# Reshaping an antibody against a Paracoccus TfoX domain protein

The target is a TfoX N-terminal domain-containing protein from Paracoccus: MVRDPGLEQAIRDDLGDVPALSEKPMFGGLCFLSHGNMICAARQGGAMYRVGKPRYHDALALPGAAPMIHGGREKPGYVWLPDPQLSDDATRARLTGWALECVAALPPKE

The starting binder is an antibody Fv: VH: QVQLVQSGAEVKKPGSSVKVSCKASGGSSKNSEMHWVRQAPGQGLEWMGEIVSDVDFIDYNQRFKGRVTITADESTSTAYMELSSLRSEDTAVYYCAREIYTEDNISETIWGQGTLVTVSS VL: DIVMTQTPLSLSVTPGQPASISCRSSQSLLHPISVYLAHWYLQKPGQSPQLLIYENSYRTSGVPDRFSGSGSGTDFTLKISRVEAEDVGVYYCMQRTFFHRTFGQGTKLEIK

Modelled complex:
Amino acid sequence: MVRDPGLEQAIRDDLGDVPALSEKPMFGGLCFLSHGNMICAARQGGAMYRVGKPRYHDALALPGAAPMIHGGREKPGYVWLPDPQLSDDATRARLTGWALECVAALPPKE
Amino acid sequence: QVQLVQSGAEVKKPGSSVKVSCKASGGSSKNSEMHWVRQAPGQGLEWMGEIVSDVDFIDYNQRFKGRVTITADESTSTAYMELSSLRSEDTAVYYCAREIYTEDNISETIWGQGTLVTVSS
Amino acid sequence: DIVMTQTPLSLSVTPGQPASISCRSSQSLLHPISVYLAHWYLQKPGQSPQLLIYENSYRTSGVPDRFSGSGSGTDFTLKISRVEAEDVGVYYCMQRTFFHRTFGQGTKLEIK
């Protein structure tokens, strides 16, 4: 298990007022969802944020931000940020805001 | 407890497509990932892709170069894998596998029985 | 792409003796966005694979404690402290990240 309880708590604090917030163990870490739509996932070493394609390049411009690489190709709309940069409350707030914009455009899941 | 039941064996010609189904029954497995894995005769396991329906996430092994399509029907608890432009080397047993994480973050994997797809001219 | 290389490819063991299987990832450096984790599967003759070890070292429910996993970075090991007849089959390591899965080529375990 590669959970990071300190990071998870910081993300919970970021998401305090998000409607229909839930948590699920997924992707080898802890996934945070609003109305069943994934916002982000945290594990030891950092977090992945689902910012969506419109905010993808804005998120990649953050210091330390990296694309999620799979099979030699990036996954557009998903950004990884390592722990050192995630300790910055302002950076987490930006990523959270962009991820919530993405999720708000999705139909709710049951 | 969750069981995965796959569709029956198929014989296909080169250039055609095959769509294998995988129906989940029993238990509520809320934190799970559905994977497709194939095994050619006498060979090892090869990961094809995944779908995580809970979050509308789908990803593929790039070795298949867009020939694989994975979908799910939430209302029937059934996942599908379609492989197009079939070649003789696609002859294999195709498995679905569900990775489950419990609330205690314990990992389990449940496999379907496998579906033999034979591609021959 | 990641290649998982298992050693040995075949292993013949007298019952009661230990066995060790190695799995090595072609990537030697953890990328900041990836933590490489290994799962170990056993495929008994005529059966679907079954998970033995997840996330390098954790045993799945029902797996005997004679099975143990270890490793980090690029090198992972499955050990069986005392091989029994029901342990025959093909052992696969699988490397896991957020989205990526790659199986090793398998290690066939036989009884002498």

The light chain meets a hydrophobic patch formed by target F27, M48, M68 and W80, flanked by R43 and H70. The heavy chain shares target F27 and reaches the basic residues K24, K75 and K109. Numbering runs sequentially along each chain.

Every structure and binding outcome here is computed, not measured. Each trial alters the baseline, the best design so far.

## Trial 1

Is heavy-chain T102S with light-chain I33L + V35P likely to make the binder stickier? T102 has no lasting contact, I33 rests against target M68, I69 and W80, and V35's backbone hydrogen-bonds to target R43.

No, binding is likely about the same, and the baseline stays. L33 shifts to target P82 and P84, P35 meets target Q44, and light-chain H31 picks up target W80. Gains may offset losses.

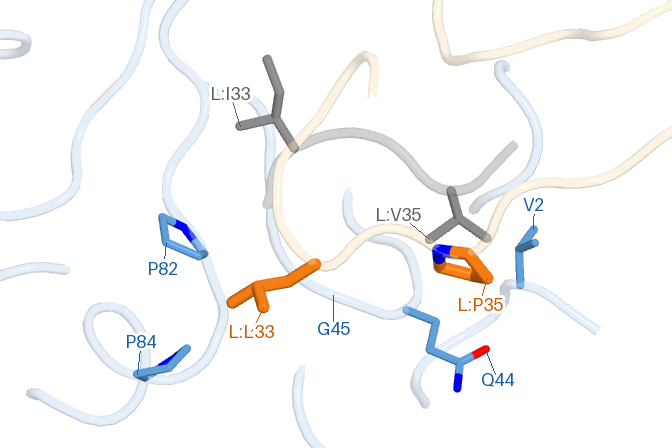
Light-chain I33L + V35P near target Q44, P82 and P84 (blue), with old side chains (gray) overlaid on the new pose and its side chains (orange). Only one of the repeated predictions is pictured each time, with dashes for its possible hydrogen bonds; a bond that most other predictions lack is treated as absent in the text.

## Trial 2

Does heavy-chain E33S with light-chain S34K + Y58W make a weaker binder? E33 hydrogen-bonds to the backbone of target F27, S34 has no regular partner, and Y58 grazes target M1.

Yes, it is predicted to be weaker, and no reliable complex emerges. Serine may fall short of target F27, and lysine may be unwelcome at an already basic site.

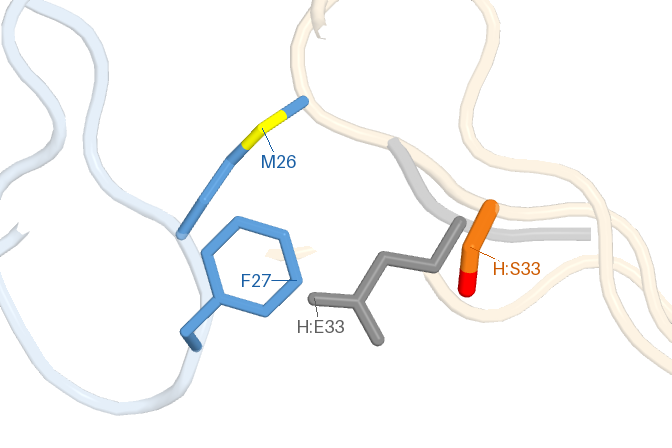
Heavy-chain E33S beside target M26 and F27.

## Trial 3

Does heavy-chain E33V with light-chain F99M + H100Y compromise recognition? E33 bonds to target F27, F99 touches target F27, M48, M68, H70 and K75, and H100 leans on target H70.

Yes, predicted recognition is compromised, and the binder's placement is uncertain. Valine's side chain cannot hydrogen-bond, and flexible methionine may replace a flat ring poorly.

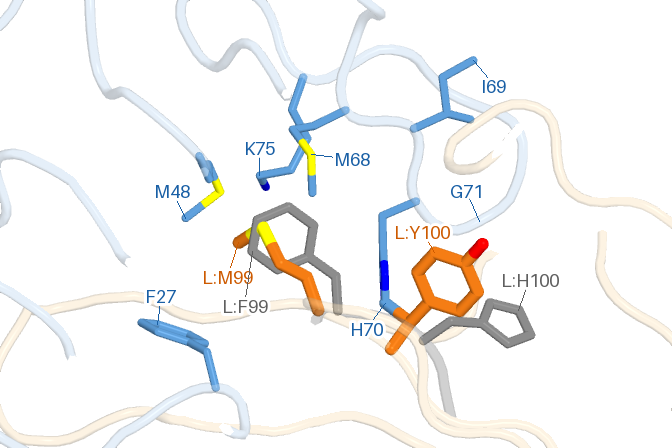
Light-chain F99M + H100Y with target F27, M48, M68 and H70.

## Trial 4

Does binding go up, down or stay flat with heavy-chain T102P and light-chain I33F + F99L? T102 lacks a steady partner, while I33 and F99 both touch the hydrophobic patch.

Down, in the prediction. Without a dependable structure, the cause is open: leucine may cover less of the patch, or proline may distort CDR-H3.

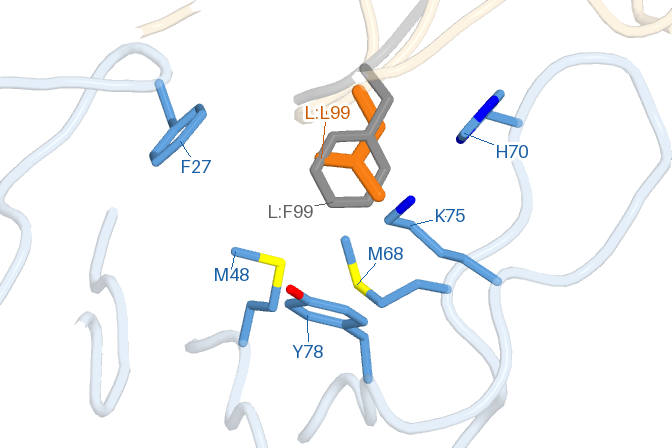
Light-chain F99L among target F27, M48 and M68.

## Trial 5

What do heavy-chain E33Y + D56Q and light-chain F99Q mean for target engagement? E33 bonds to target F27, D56 forms a salt bridge with target K109, and F99 covers the patch.

Probably weaker engagement. The pose is unresolved, but removing two negative charges near a basic surface and setting an amide against hydrophobic residues could each be costly.

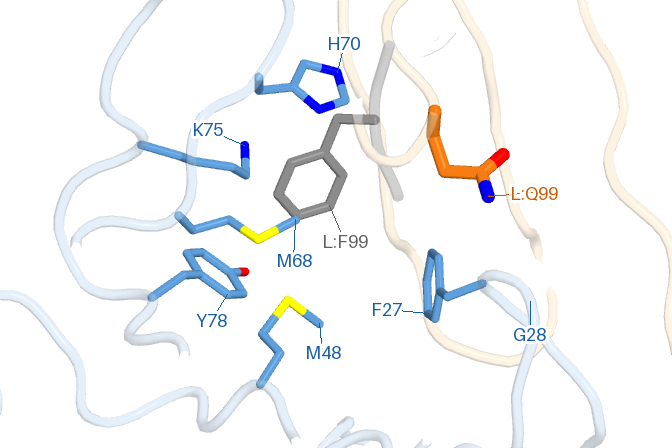
Light-chain F99Q with target F27, M48, M68 and H70.

## Trial 6

Is heavy-chain N105G with light-chain V35P + F98Y likely to make the binder stickier? N105 brushes target M1, R3 and P25, V35 bonds to target R43, and F98 nestles among target F27, R43, M48, M68 and W80.

No, likely less sticky. The new contacts cannot be trusted, though tyrosine's hydroxyl may be hard to accommodate in such nonpolar surroundings.

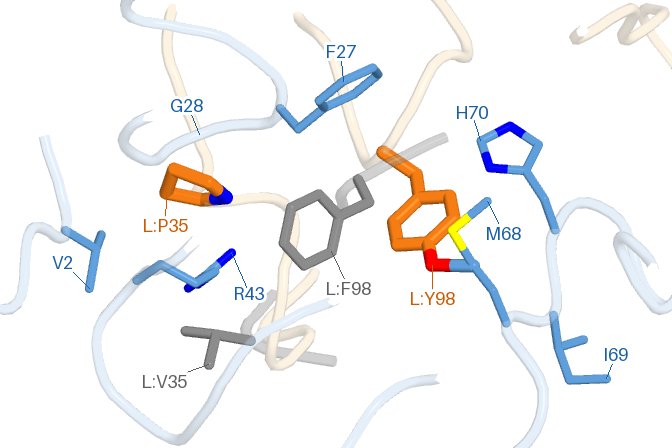
Light-chain V35P + F98Y near target F27, R43 and M68.

## Trial 7

Does heavy-chain D56N + I58T + D104L weaken the binder? D56 pairs with target K109, I58's backbone bonds to target K75, and D104 has no persistent contact.

Yes, weaker binding is expected, with no clear docking arrangement. Asparagine keeps aspartate's size but not its charge, so a lost salt bridge is one plausible cause.

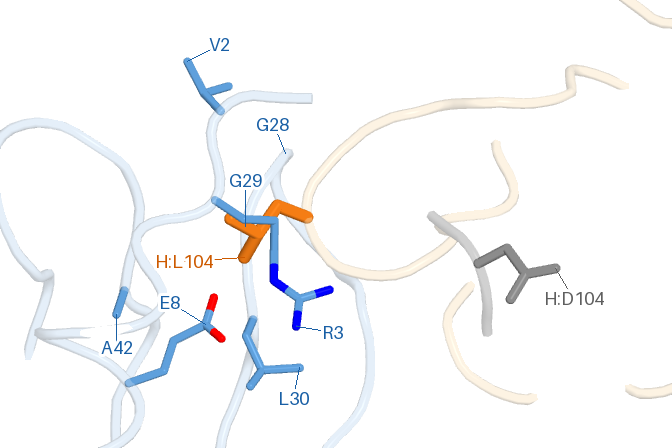
Heavy-chain D104L overlaid on the baseline pose, near target V2, R3 and G28.

## Trial 8

Does heavy-chain F57I with light-chain I33L + V35P + R96E compromise recognition? F57 touches target F27 and K75, I33 meets the patch, V35 bonds to target R43, and R96 skims target F27 and G28.

Yes, modelled recognition suffers, and the starting design remains the baseline. The geometry is uncertain. Since I33L + V35P is tolerated in trial 1, the charge reversal is a reasonable suspect, though it is not isolated.

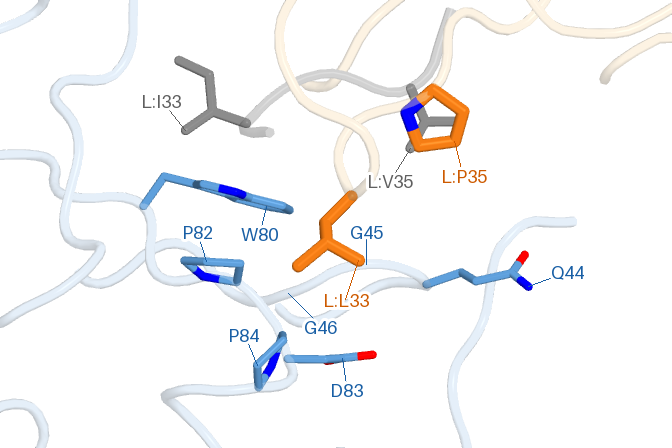
Light-chain I33L + V35P overlaid on the baseline pose, near target Q44, W80 and P82.

## Trial 9

Up, down or flat: how does light-chain S34I + V35P + H100F affect binding? S34 has no stable contact, V35 bonds to target R43, and H100 rests on target H70.

Up, by a large predicted margin, and this becomes the baseline. I34 lies against target M68 and W80, P35 keeps the backbone bond, and F100 stays on target H70. Heavy-chain Y101 gains a hydrogen bond to target G28's backbone. Replacing an idle serine with a hydrophobic side chain plausibly buries more of the patch, although the mutations share the credit.

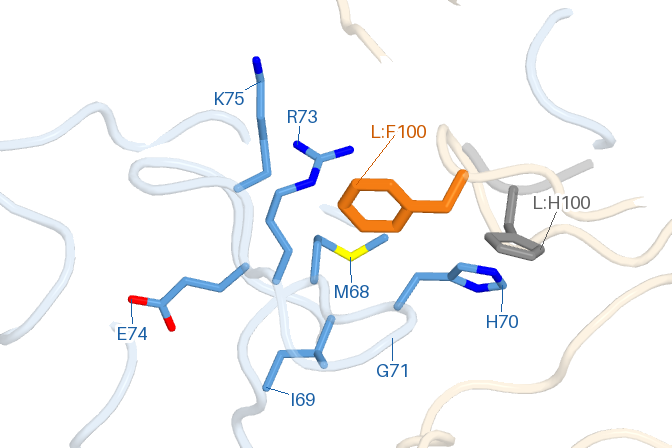
Light-chain H100F beside target H70, G71 and K75.

## Trial 10

Does heavy-chain D54A + F57I with light-chain I33L make a weaker binder? D54 forms a salt bridge with target K24, F57 touches target K75, and I33 meets target W80 and P82.

No, a stronger one is predicted, and these mutations carry forward. A54's backbone hydrogen-bonds to target R50 and the backbone of M38. I57 adds target Y78, as does the backbone of heavy-chain V55, and L33 moves to target A66. Smaller side chains may let CDR-H2 settle closer, repaying the lost salt bridge.

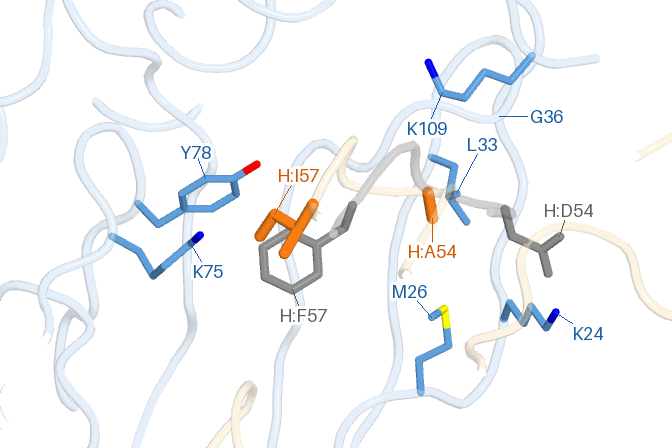
Heavy-chain D54A + F57I with target K24, K75 and Y78.

## Trial 11

Are heavy-chain K30S + A54S and light-chain L33N + F100H likely to add stickiness? K30's backbone bonds to target K24, and A54's to target M38 and R50. L33 touches target A66, and F100 touches target H70 and K75.

No, it is likely about unchanged, so the baseline holds. S30 bonds to target E110's backbone, S54 preserves the backbone bonds, N33 grazes target W80, and H100 meets target H70 and G71. These positions appear to tolerate polar replacements, at least together.

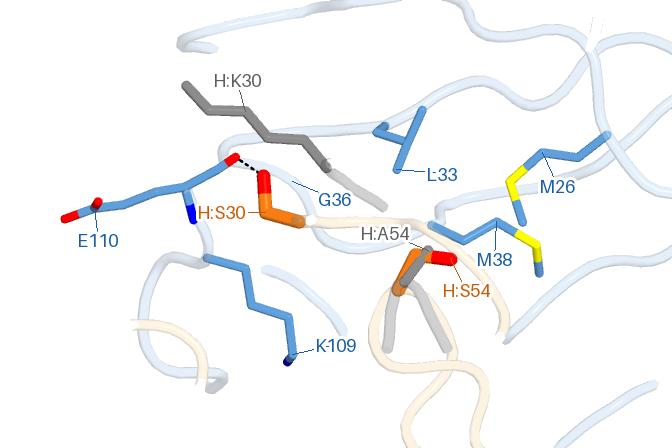
Heavy-chain K30S + A54S near target M38, K109 and E110.

## Trial 12

Does heavy-chain D56F with light-chain L37F + F99R weaken the binder? D56 now forms salt bridges with target R50 and K109, L37 touches target V2 and R43, and F99 lies on target F27 and M48.

Yes, it is predicted to be far weaker, with no credible binding geometry. Phenylalanine cannot form those salt bridges, and arginine would bring charge into the hydrophobic patch. Either could contribute.

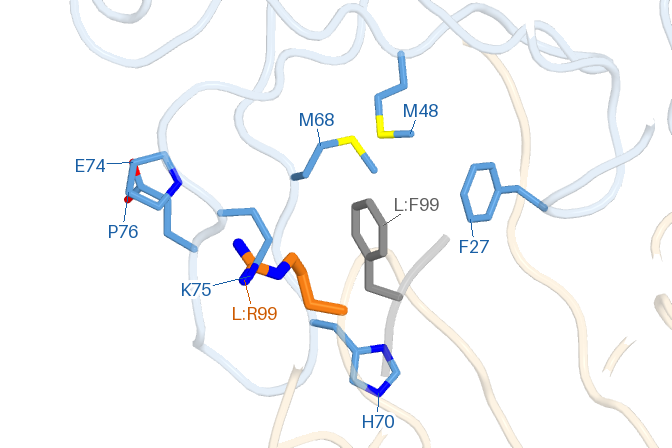
Light-chain F99R overlaid on the baseline pose, with target F27, M48 and K75.

## Trial 13

Does heavy-chain I57F with light-chain P35V + Y58N compromise recognition? I57 contacts target K75 and Y78, P35 bonds to target R43, and Y58 both touches and hydrogen-bonds to target M1.

Yes, computed recognition is severely compromised. F57 trades target Y78 for H70, V35 keeps the backbone bond, and N58 loses contact. Heavy-chain D59 loses its salt bridge to target K75, while light-chain R96 comes near the like-charged target R43. A bulkier residue and the loss of proline's rigidity may shift the loops.

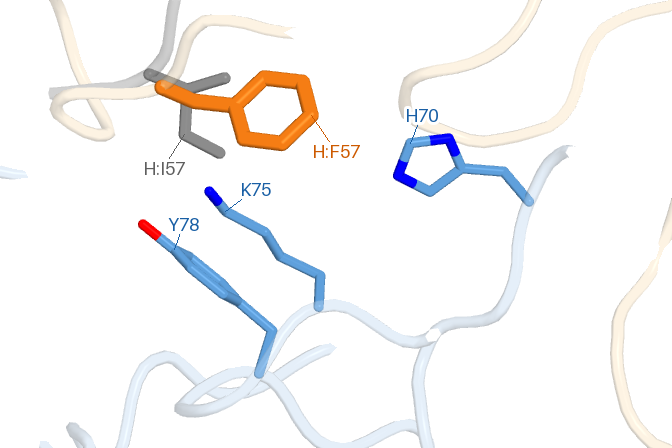
Heavy-chain I57F beside target H70, K75 and Y78.

## Trial 14

Is binding up, down or flat with heavy-chain S53P + D104E and light-chain H31F + Y58N? S53 brushes target K109, and D104 has no regular partner. H31 bonds to target P67's backbone and touches target I69, while Y58 holds target M1.

Up, as modelled, giving a new baseline. F31 rests on target P67 and I69, and neighbouring light-chain P32 gains target A66. P53 and E104 add no contacts, and N58 only skims target M1. Better nonpolar packing may outweigh the lost hydrogen bonds, and proline may steady CDR-H2. Y58N alone now looks unlikely to explain trial 13.

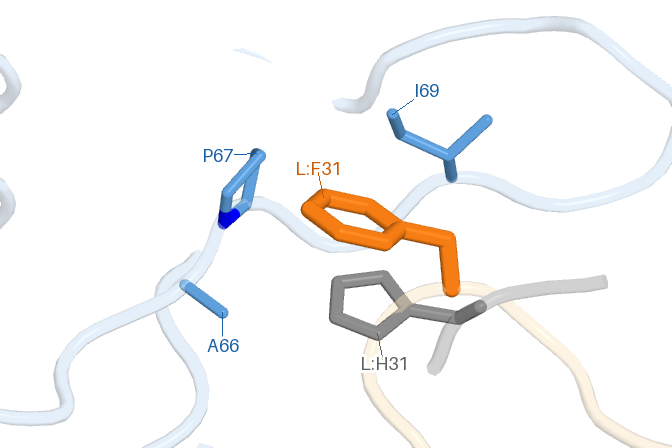
Light-chain H31F with target A66, P67 and I69.

## Trial 15

What happens to engagement with heavy-chain T102S + N105G and light-chain F31H? T102 has no lasting contact, N105 grazes target R3 and P25, and F31 covers target P67 and I69.

It probably weakens. S102 brushes target P25, G105 makes no steady contact, and H31 moves to target A66, which light-chain P32 loses. This supports a benefit from phenylalanine, though glycine could also loosen CDR-H3.

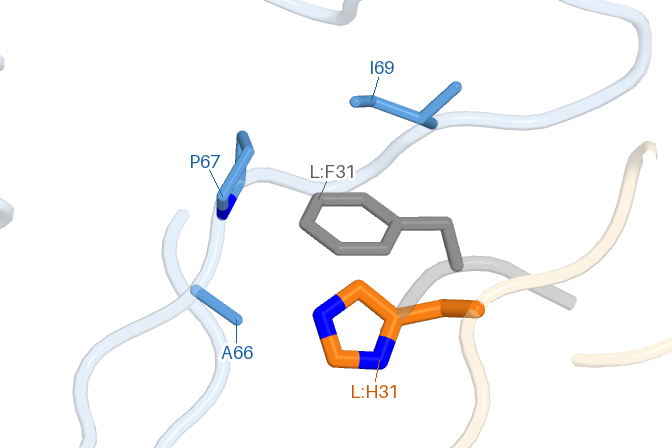
Light-chain F31H with target A66, P67 and I69.

## Trial 16

Is heavy-chain N105F with light-chain I34V + F99Y likely to make the binder stickier? N105 skims target R3 and P25, I34 touches target M68 and W80, and F99 meets target F27, M48 and H70.

No, likely far less sticky. F105 gains packing against target M1 and P25, but V34 leaves its partners for target R43. Y99 loses target M48 while adding M68 and K75. The added contacts apparently cannot make up for an altered fit on the patch.

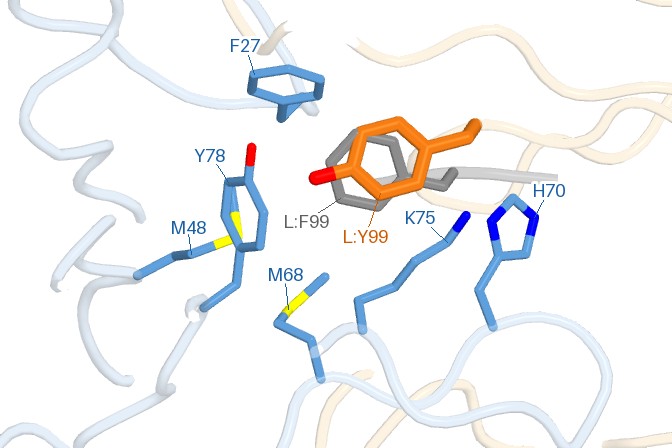
Light-chain F99Y among target F27, M48, M68 and K75.

## Trial 17

Does light-chain F31I + L37I + E55L + T97K make a weaker binder? F31 touches target P67 and I69, and L37 touches target V2 and R43. E55 lightly contacts target M1, V2 and G28, and T97's backbone bonds to target R43.

Yes, far weaker in the prediction, and the complex is too uncertain to read. Removing an acid and adding lysine near target R43 may cause repulsion, and the isoleucines may pack less well.

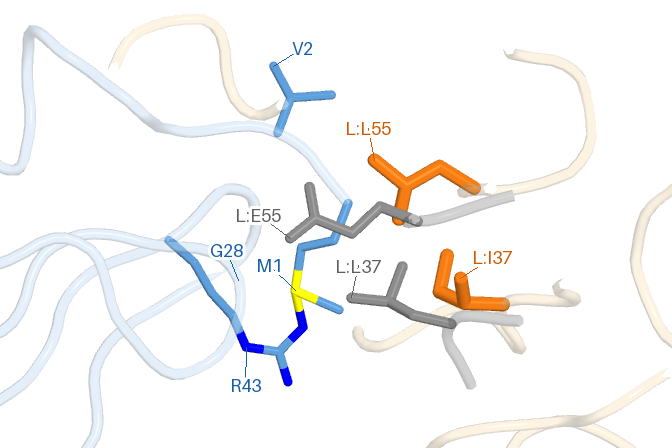
Light-chain L37I + E55L near target M1, V2 and R43.

## Which design comes out ahead?

The trial 14 design does, with predicted binding far better than the start. It carries heavy-chain S53P + D54A + F57I + D104E and light-chain H31F + I33L + S34I + V35P + Y58N + H100F.

Its sequence is: VH: QVQLVQSGAEVKKPGSSVKVSCKASGGSSKNSEMHWVRQAPGQGLEWMGEIVPAVDIIDYNQRFKGRVTITADESTSTAYMELSSLRSEDTAVYYCAREIYTEENISETIWGQGTLVTVSS VL: DIVMTQTPLSLSVTPGQPASISCRSSQSLLFPLIPYLAHWYLQKPGQSPQLLIYENSNRTSGVPDRFSGSGSGTDFTLKISRVEAEDVGVYYCMQRTFFFRTFGQGTKLEIK

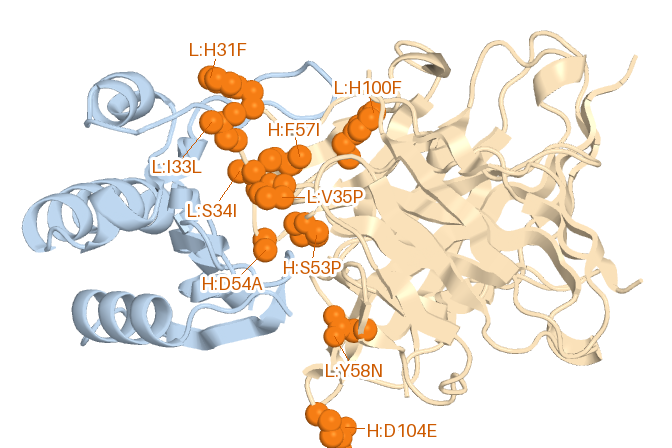
The final complex, with the target pale blue, the binder pale orange and side chains that differ from the start as orange spheres.

## What does this target want from a binder?

Because mutations come in groups, single-position preferences are inferences. The predictions favor hydrophobic coverage of target F27, M48, M68 and W80 by light-chain F98, F99 and I34. Nearby, they favor light-chain F31 against target P67 and I69, proline at light-chain 35, and light-chain L37 against target V2 and R43.

On the heavy chain, they favor a small residue at 54, alanine or serine, whose backbone can reach target M38 and R50, and isoleucine at 57 against target Y78. Acids suit the basic rim, where heavy-chain D56 pairs with target R50 and K109, and heavy-chain D59 with target K75.

Every variant replacing light-chain F99, heavy-chain E33 or heavy-chain D56 is predicted to bind worse. The predictions also argue against polar groups on the central phenylalanines, a smaller side chain at light-chain 34, and extra positive charge near target R43.